Designing an antibody Fv against a Phage-Barnase-EndoU-ColicinE5/D-RelE like nuclease 3 domain-containing protein

The surface this binder covers is a patchwork of helices, strands and loops, with aromatic and aliphatic side chains lying among lysines and an arginine. It belongs to a Phage-Barnase-EndoU-ColicinE5/D-RelE like nuclease 3 domain-containing protein. Every structure and binding effect here is computed, not measured.

Target: MTSNPNFQEFLREKRAWYKTIGSVHCPILNENVIFNSKGFYHLRYDSFGKARNIKEQSYKLGLLPLVIPVVKNATKIHEYKKQQYSKPLGKYFEIWELREIVGQQKTIVSVVLRRIGNGNITFLSVWKRKDKQTKKTI

Starting Fv: VH: QITLKESGPTLVKPTQTLTLTCTFSGFSLSFYLLPVSWIRQPPGKALEWLASINYNGSVAYNPSLKSRLTVTKDTSKNQVVLTMTNMDPVDTATYYCARLLDYAADYWGQGTLVTVSS VL: DIQMTQSPSSLSTSVGDRVTITCRASQDILDFLAWYQQKPGKAPKLLIYDASNLQSGVASRFSGSGSGTDFTFTISSLQPEDVATYFCQQGFFGPGTFGQGTKLEIK

Predicted complex (target, then binder):
């Protein structure tokens, strides 16, 4: 799909860094957030497996260093949604959006976390607030 | 209660355009990460994924059929619409809509058999 | 194009037997693999997602394993109600791709 040597090196660097995270404690949720392979996959592919274009992948991968401060420092939940996942068991699919001002440029960054049923809370996606070049994409 | 139901014609003639509507309840397409897909199955044959549509209207189409397929949504009505042009007898199949969670279809409609014949 | 090769195409065995069905992807799909059961005249039912995770409400005799390109589906002790066609499906490269199916019958 991509033959750009600069992008492939950028991707390799970001993947290697991402693998070092494991988990991050989120005080507002009083839970650990897991950074698993699906979280990294979502930076490159959407929720039905369509590859994002290289500009969008570079944008999301470039925001990765800002995800950890948002998870660690958020003092409120900007948005919480839940959807019934399994009717017989009363289980829910849950989404949190955390938002903080981070970085030297004081960027407003949103981080989305997810839990399915009684599973772990996992990192799902990231974007900048009010960036007209990026749609809210999960 | 999560439900999906396919509606539309059950008989079309070759070259006509098929339009099917998936009406669902118990979840919203605007809720992130719950895409809706169209999948078909010719009698006695394997399942074939046609398209998936996401909350923001982005669609992934089966490349072999992309020129013939259009999928749109009406989030306020909980509906997804499939349009398939230039129908041929080989397109005779049961057409399903399904909800995706984590790249797999966890809830399916009952399906509607569409027969394409003169 | 990604190809999903499922084996065997049909299988006839006895109640209580262990059943094994395999699925191979033509490209690395990590663990983005699902298994479905389909009975005649009905829609498919999801049994296994993420290669090895049992869907809620599915009997524990069903299991899945594998990653990358080679995947296995197992019924530990076949029951009469398990007569069906079984499909694998990759979800890494959208939309999805199904295997051709394995028809399971009881002798």
């Amino acid at each position: 799909m991509t033959s750009n040597p600069n992008f492939q090196e950028f991707l390799r660097e970001k993947r290697a860094w991402y693998k070092t995270i494991g988990s991050v404690h989120c005080p507002i949720l009083n839970e650990n957030v897991i950074f698993n392979s699906k979280g990294f996959y979502h930076l490159r592919y959407d929720s039905f497996g369509k590859a994002r274009n290289i500009k969008e992948q570079s944008y999301k991968l470039g925001l990765l260093p800002l995800v950890i401060p948002v998870v660690k420092n958020a003092t409120k939940i900007h948005e919480y949604k839940k959807q019934q996942y399994s009717k017989p068991l009363g289980k829910y699919f849950e989404i949190w959006e955390l938002r903080e001002i981070v970085g030297q440029q004081k960027t407003i960054v949103s981080v989305v976390l997810r839990r399915i049923g009684n599973g772990n809370i996992t990192f799902l996606s990231v974007w900048k607030r009010k960036d007209k070049q990026t749609k809210k994409t999960i | 209660q999560i439900t999906l139901k396919e509606s539309g014609p059950t008989l079309v003639k070759p070259t006509q355009t098929l339009t099917l509507t998936c009406t669902f309840s118990g979840f919203s397409l605007s809720f992130y990460l719950l895409p809706v897909s169209w999948i078909r199955q010719p009698p006695g044959k394997a399942l074939e994924w046609l398209a998936s549509i996401n909350y923001n209207g982005s669609v992934a189409y089966n490349p072999s059929l992309k020129s013939r397929l259009t999928v749109t949504k009406d989030t306020s009505k909980n509906q997804v619409v499939l349009t398939m042009t230039n129908m041929d007898p080989v397109d005779t199949a049961t057409y399903y809509c399904a909800r995706l969670l984590d790249y797999a279809a966890d809830y399916w409609g009952q399906g509607t058999l569409v027969t394409v014949s003169s | 194009d990604i190809q999903m090769t499922q084996s065997p195409s049909s299988l006839s065995t006895s109640v209580g037997d262990r059943v094994t069905i395999t699925c191979r992807a033509s490209q690395d799909i990590l663990d983005f693999l699902a298994w479905y059961q389909q009975k005649p005249g009905k829609a498919p039912k999801l049994l296994i997602y993420d290669a090895s995770n049992l869907q809620s409400g599915v009997a524990s005799r069903f299991s899945g394993s594998g990653s990358g390109t080679d995947f296995t589906f197992t019924i530990s002790s076949l029951q009469p109600e398990d007569v069906a066609t079984y499909f694998c499906q990759q979800g890494f490269f959208g939309p999805g791709t199904f295997g051709q199916g394995t028809k399971l019958e009881i002798k």

H: and L: mark the binder's heavy and light chains, and residues without a prefix are the target's. Numbering runs sequentially along each chain and follows no antibody scheme. Each step is made on the best design so far, the current lead, and compared with it.

1. Once H:G26R + H:P35A is made, the binder is predicted to grip the target more loosely than the starting design, which remains the current lead. In CDR-H1, H:G26 hydrogen bonds to Q83 through its backbone, whereas the arginine only brushes K87. H:P35 rests against S47 and F48, and alanine keeps just F48. Nearby H:F31, H:L33 and H:L34 also lose contacts, despite some gains elsewhere. Glycine and proline both influence backbone shape, so either change may have disturbed the loop.

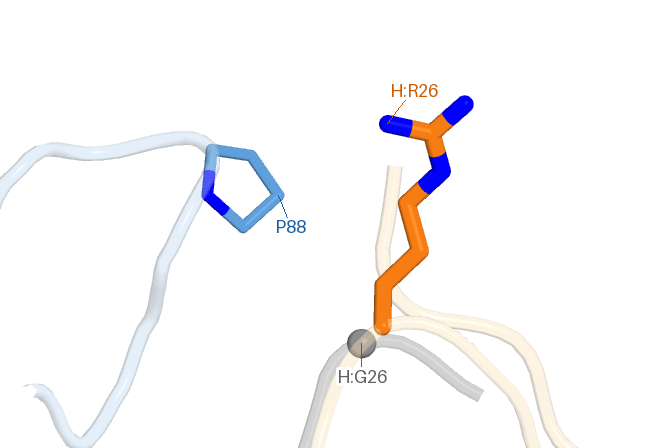
H:G26R near P88, with the old binder laid onto the new pose, the old residue in gray, the new one in orange and the target in blue. Only one of the repeated predictions is pictured each time, with dashes for its possible hydrogen bonds; the discussion ignores those that don't recur across predictions.

2. When it comes to H:V59T + L:F93E + L:G94S, predicted binding gets better, and this becomes the current lead. In CDR-L3, L:F93 hardly reaches G49, while the glutamate lies against Y45. L:S94 keeps the glycine's backbone hydrogen bond to G49 and adds packing there. In CDR-H2, H:T59 gives up a backbone hydrogen bond to K50 and only grazes F48. A closer fit of CDR-L3 to the target loop plausibly outweighs that loss, though the changes aren't separated.

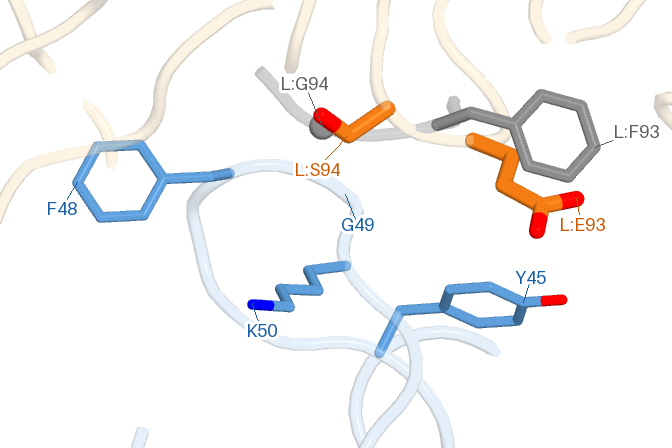
L:G94S + L:F93E beside Y45, F48, G49 and K50.

3. With H:S30Y, predicted binding holds, and the current lead stays. This CDR-H1 serine has only a glancing contact with Q83, and the tyrosine leans on K81 instead. A ring against a flexible lysine may simply be worth little.

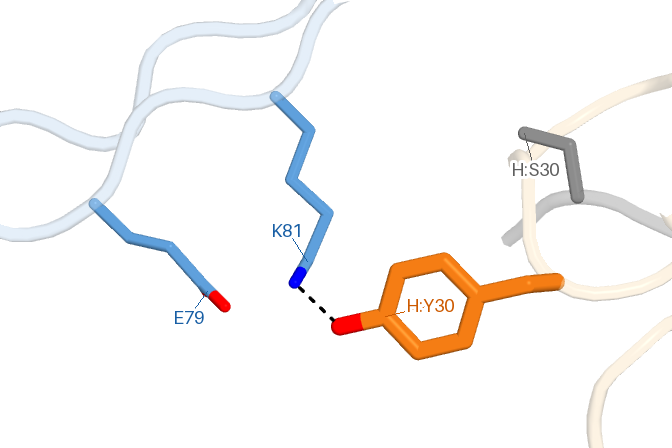
H:S30Y with E79 and K81, the old binder laid onto the new pose.

4. The H:S30F variant's computed affinity probably stays level with the current lead, so serine remains. Phenylalanine reaches K81, Q83, F93 and I95, much more surface than serine touches. That looks like a good hydrophobic match, and the contacts don't explain why it brings no gain.

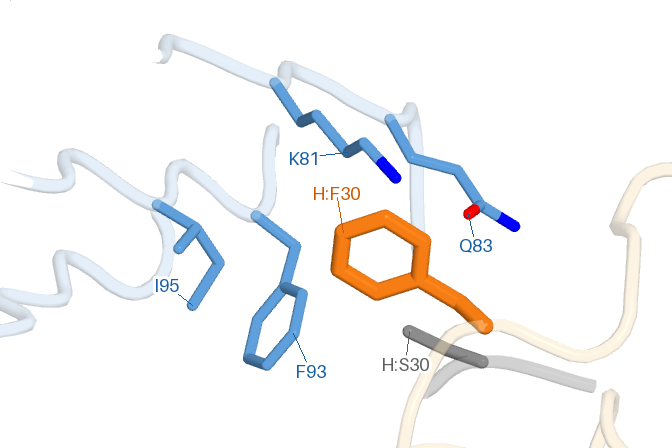
H:S30F among K81, Q83, F93 and I95.

5. For L:F92L + L:S94N, the predicted effect on binding is strongly unfavorable, and the pair is dropped. L:F92 sits against Y41 and Y45 and hydrogen bonds to Y41 through its backbone. Leucine retains only the Y41 packing. L:N94 keeps the backbone bond to G49 but loses the serine's close fit, and H:Y103 loses its hold on Y41, H42 and S47. Removing a ring from beside the target's tyrosines is a likely cause, but the asparagine could contribute too.

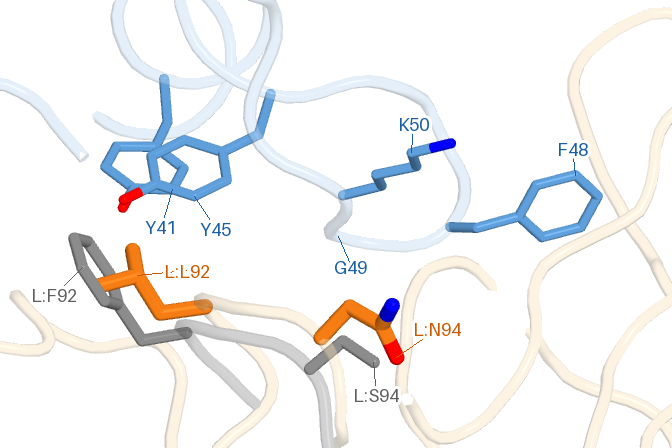
L:F92L + L:S94N with Y41, Y45, F48, G49 and K50.

6. The H:Y103R variant, set against the current lead, is modelled as an equivalent binder and isn't kept. This CDR-H3 tyrosine nestles among Y41, H42, S47 and F48, hydrogen bonding to H42 and the D46 backbone. Arginine merely skims Y41 and S47 through G49. The contacts alone would suggest a penalty, so the tyrosine's hydrogen bonds may add little net benefit.

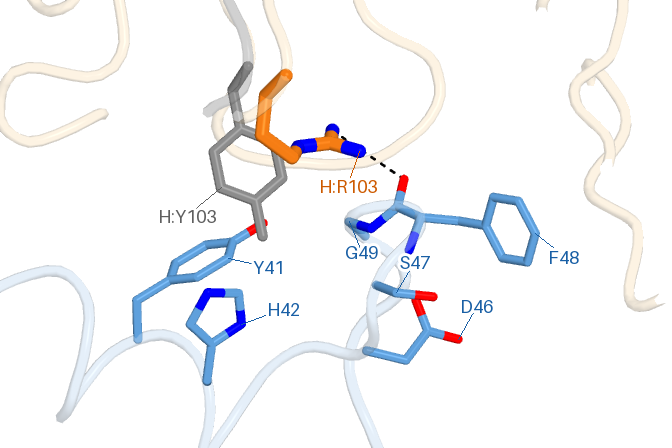
H:Y103R with Y41, H42 and D46 through G49.

7. Once H:L33K is made, the binder is expected to hold the target more loosely than the current lead does, so leucine stays. In the current lead this CDR-H1 residue touches H42, S47 and L124. Lysine finds no lasting partner, and H:Y32 loses I138, although H:D102 gains a backbone hydrogen bond to K38. A charged group is probably a poor replacement for leucine's nonpolar packing, particularly on a surface that already carries positive charges.

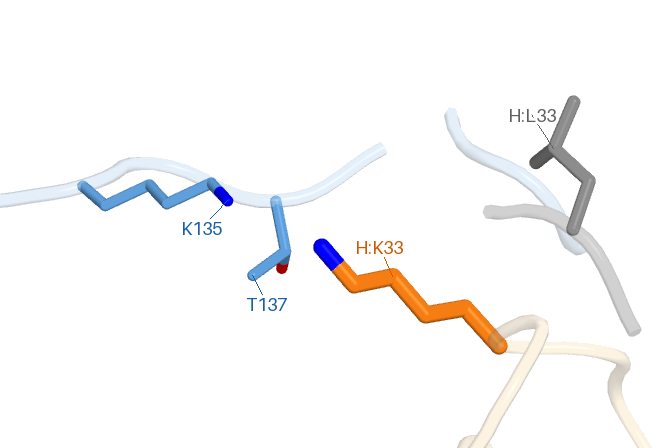
H:L33K with K135 and T137, the old binder laid onto the new pose.

8. As for H:T59V + H:Y103K + L:E93H, predicted binding gets worse, and none of it carries forward. H:V59 grazes F48 just as threonine does. H:K103 keeps Y41 and hydrogen bonds to the D46 and S47 backbones, but lacks the tyrosine's broader packing. L:H93 trades the glutamate's contact with Y45 for faint touches on Y41, Y45 and G49. Since H:Y103R is tolerated, losing the glutamate is a reasonable suspect, though lysine need not behave like arginine.

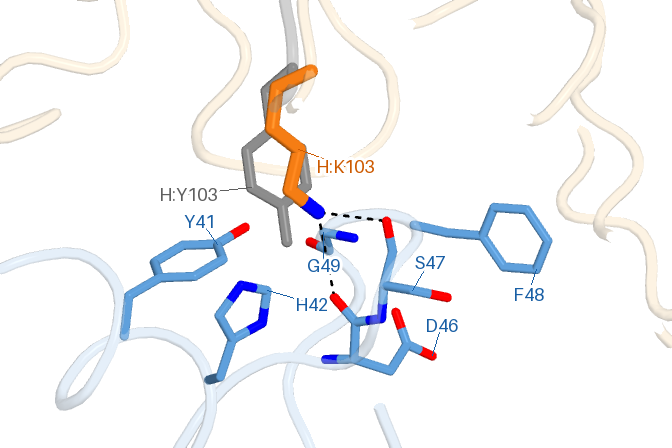
H:Y103K with Y41, H42 and D46 through G49.

9. With H:L29N + H:Y32R + H:R99L, predicted binding worsens sharply, and the current lead stands. Beforehand, H:Y32 lies against K81, F93, I95 and I138 and hydrogen bonds to K136, while H:R99 in CDR-H3 bonds to the Y85 backbone. H:L29 has no stable target contact. The variant can't be placed reliably on the target, so its contacts are unknown. Arginine may clash electrostatically with the lysines, or H:L29 may be needed to support CDR-H1 from within.

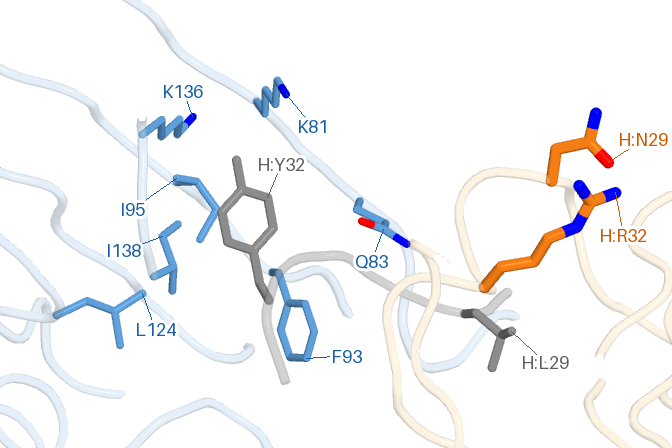
H:Y32R + H:L29N laid onto the earlier design's pose, near K81, F93, I95, K136 and I138.

10. The H:Y32F variant's predicted affinity is about level with the current lead, and tyrosine is retained. Phenylalanine keeps K81 and I95 but loses F93, I138 and the hydrogen bond to K136, while H:R99 gains packing against Y85. The hydroxyl therefore seems dispensable when the ring remains.

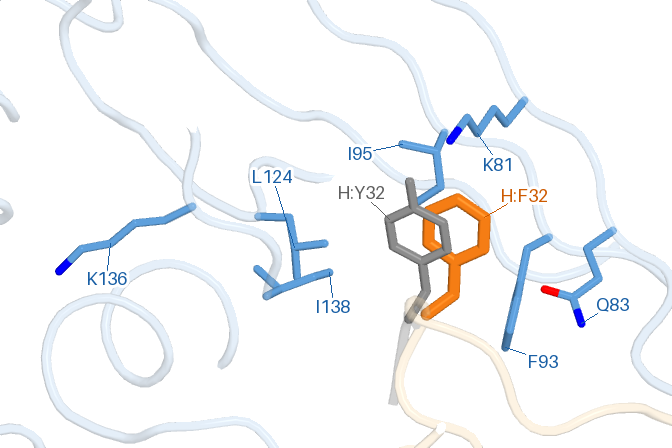
H:Y32F with K81, Q83, F93, I95, L124, K136 and I138.

11. For L:G96W, the computed call on binding is favorable, and it joins the current lead. This CDR-L3 glycine makes no consistent contact with the target. Tryptophan reaches F48, and L:S94 gains a hydrogen bond to the F48 backbone. Here the gain belongs to a single change. The large indole probably fills empty space beside F48 and helps bury its ring.

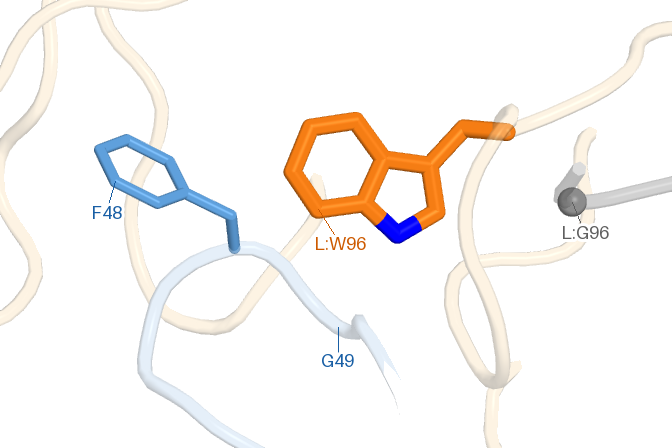
L:G96W beside F48 and G49.

12. Set against the current lead, H:R99L is predicted to bind about equally well and is left out. Leucine loses the arginine's hydrogen bond to the Y85 backbone and makes no lasting contact of its own. H:I2 and H:D106 pick up Y85, which may compensate. This suggests that the drop in step 9 comes from the CDR-H1 changes or from the combination, although the background now differs.

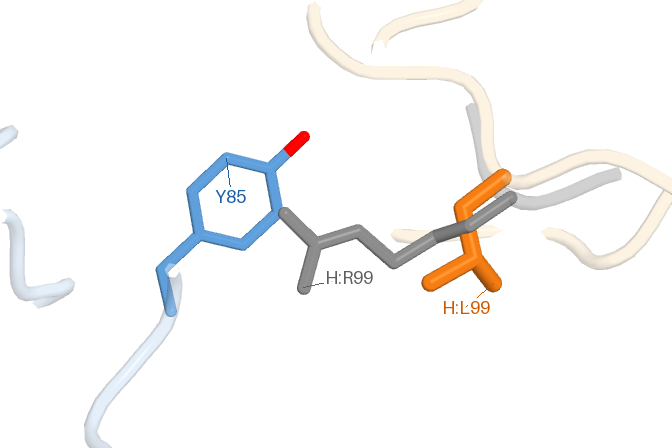
H:R99L next to Y85.

13. Once H:P35L + H:Y103F is made, the binder is predicted to grip more tightly, and this becomes the current lead. H:P35 by now scarcely meets F48, whereas leucine presses against it. H:Y103, which at this stage contacts Y41 and S47, gives way to a phenylalanine that also covers F48 and G49. H:S58 reaches F48 too, and L:S94 adds a hydrogen bond to the G49 backbone, while H:Y32 and H:L33 shift or shed contacts. Better nonpolar enclosure of F48 is a plausible explanation, but neither change can be credited alone.

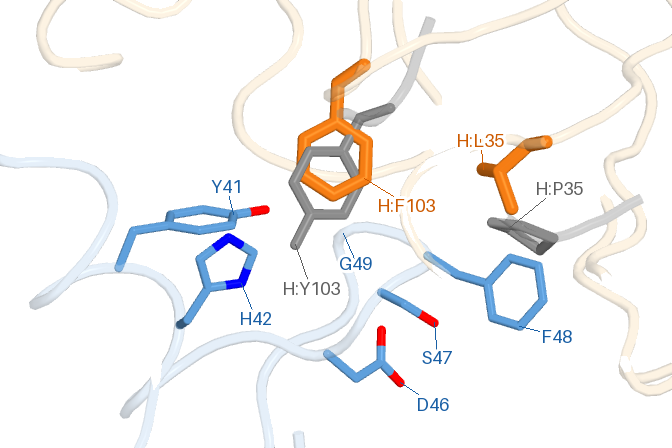
H:Y103F + H:P35L with Y41, H42 and D46 through G49.

14. When it comes to H:R99S + H:Y107R + L:F32N, predicted binding stays where it was, as does the current lead. Serine loses the bond to the Y85 backbone, and H:R107 in CDR-H3 swaps a marginal contact with L89 for one with S86. In CDR-L1, asparagine replaces the ring's packing against K38 and Y41 with a hydrogen bond to K38, while H:D102 loses its salt bridge to that lysine. The new bond and added CDR-H1 contacts with K81 and I95 may offset the losses.

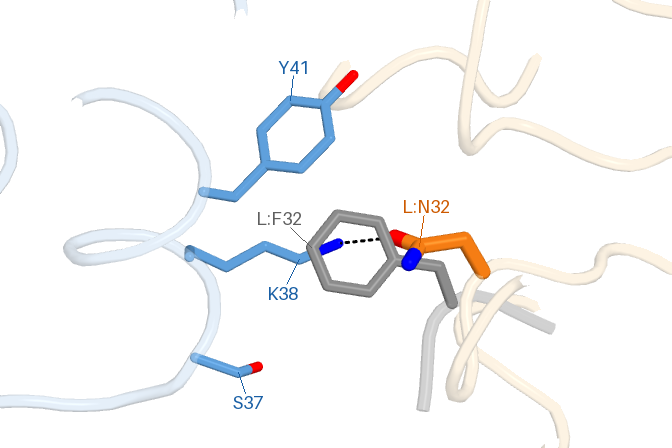
L:F32N with S37, K38 and Y41.

15. With H:S52Y + L:F92W, predicted binding worsens, and the pair is discarded. In CDR-H2, tyrosine touches F48 as the serine does. L:W92 keeps the phenylalanine's contacts and even adds a hydrogen bond to Y45. However, H:F103 loses F48 and G49, and L:S94 loses its bond to the F48 backbone. One or both larger rings may crowd a site that is already well filled.

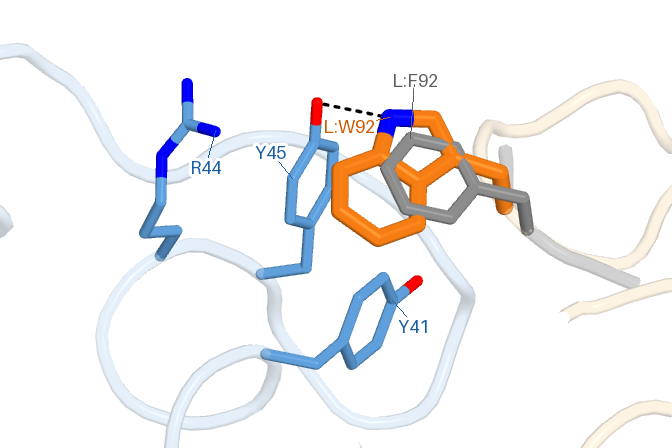
L:F92W with Y41, R44 and Y45.

The overall best is the design from step 13, which carries H:P35L + H:V59T + H:Y103F + L:F93E + L:G94S + L:G96W. It is predicted to bind far better than the starting Fv, and its interface is modelled with confidence.

Final Fv: VH: QITLKESGPTLVKPTQTLTLTCTFSGFSLSFYLLLVSWIRQPPGKALEWLASINYNGSTAYNPSLKSRLTVTKDTSKNQVVLTMTNMDPVDTATYYCARLLDFAADYWGQGTLVTVSS VL: DIQMTQSPSSLSTSVGDRVTITCRASQDILDFLAWYQQKPGKAPKLLIYDASNLQSGVASRFSGSGSGTDFTFTISSLQPEDVATYFCQQGFESPWTFGQGTKLEIK

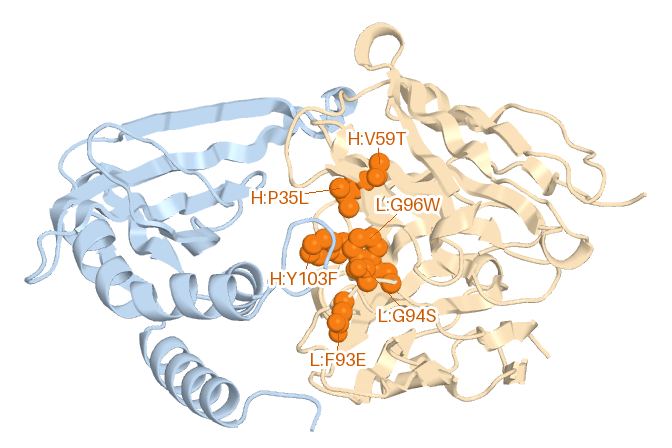
The whole final complex, with the target in pale blue, the binder in pale orange and the side chains that differ from the start as orange spheres.

So what does this target want? The predictions chiefly favor a close fit around its Y45 to G49 loop, which every improvement involves. They favor surrounding F48 with hydrophobic side chains at H:L35, H:F103 and L:W96, alongside the smaller H:S52, H:N54, H:S58 and H:A60. Next to that, the preferred arrangement has L:F92's ring against Y41 and Y45, L:E93 along Y45, and a small polar L:S94 bonding to the loop backbone.

Elsewhere, H:F31, H:Y32, H:L33 and H:L101 cover a largely nonpolar patch that includes Y85, F93, I116 and L124, with either tyrosine or phenylalanine serving at H:32. H:D102 pairs with K38 and R114, and L:D50 with K38, though neither aspartate is tested by substitution. Rings at H:30 bring no predicted gain, and H:R99 appears replaceable.

The predictions argue against lysine at H:33. With less certainty, because the changes come in groups, they also disfavor disturbing H:G26 or H:L29, putting a positive charge at H:32, shrinking H:35 to alanine, replacing the L:F92, L:E93 and L:S94 stretch, and adding bulk at H:52 once F48 is enclosed.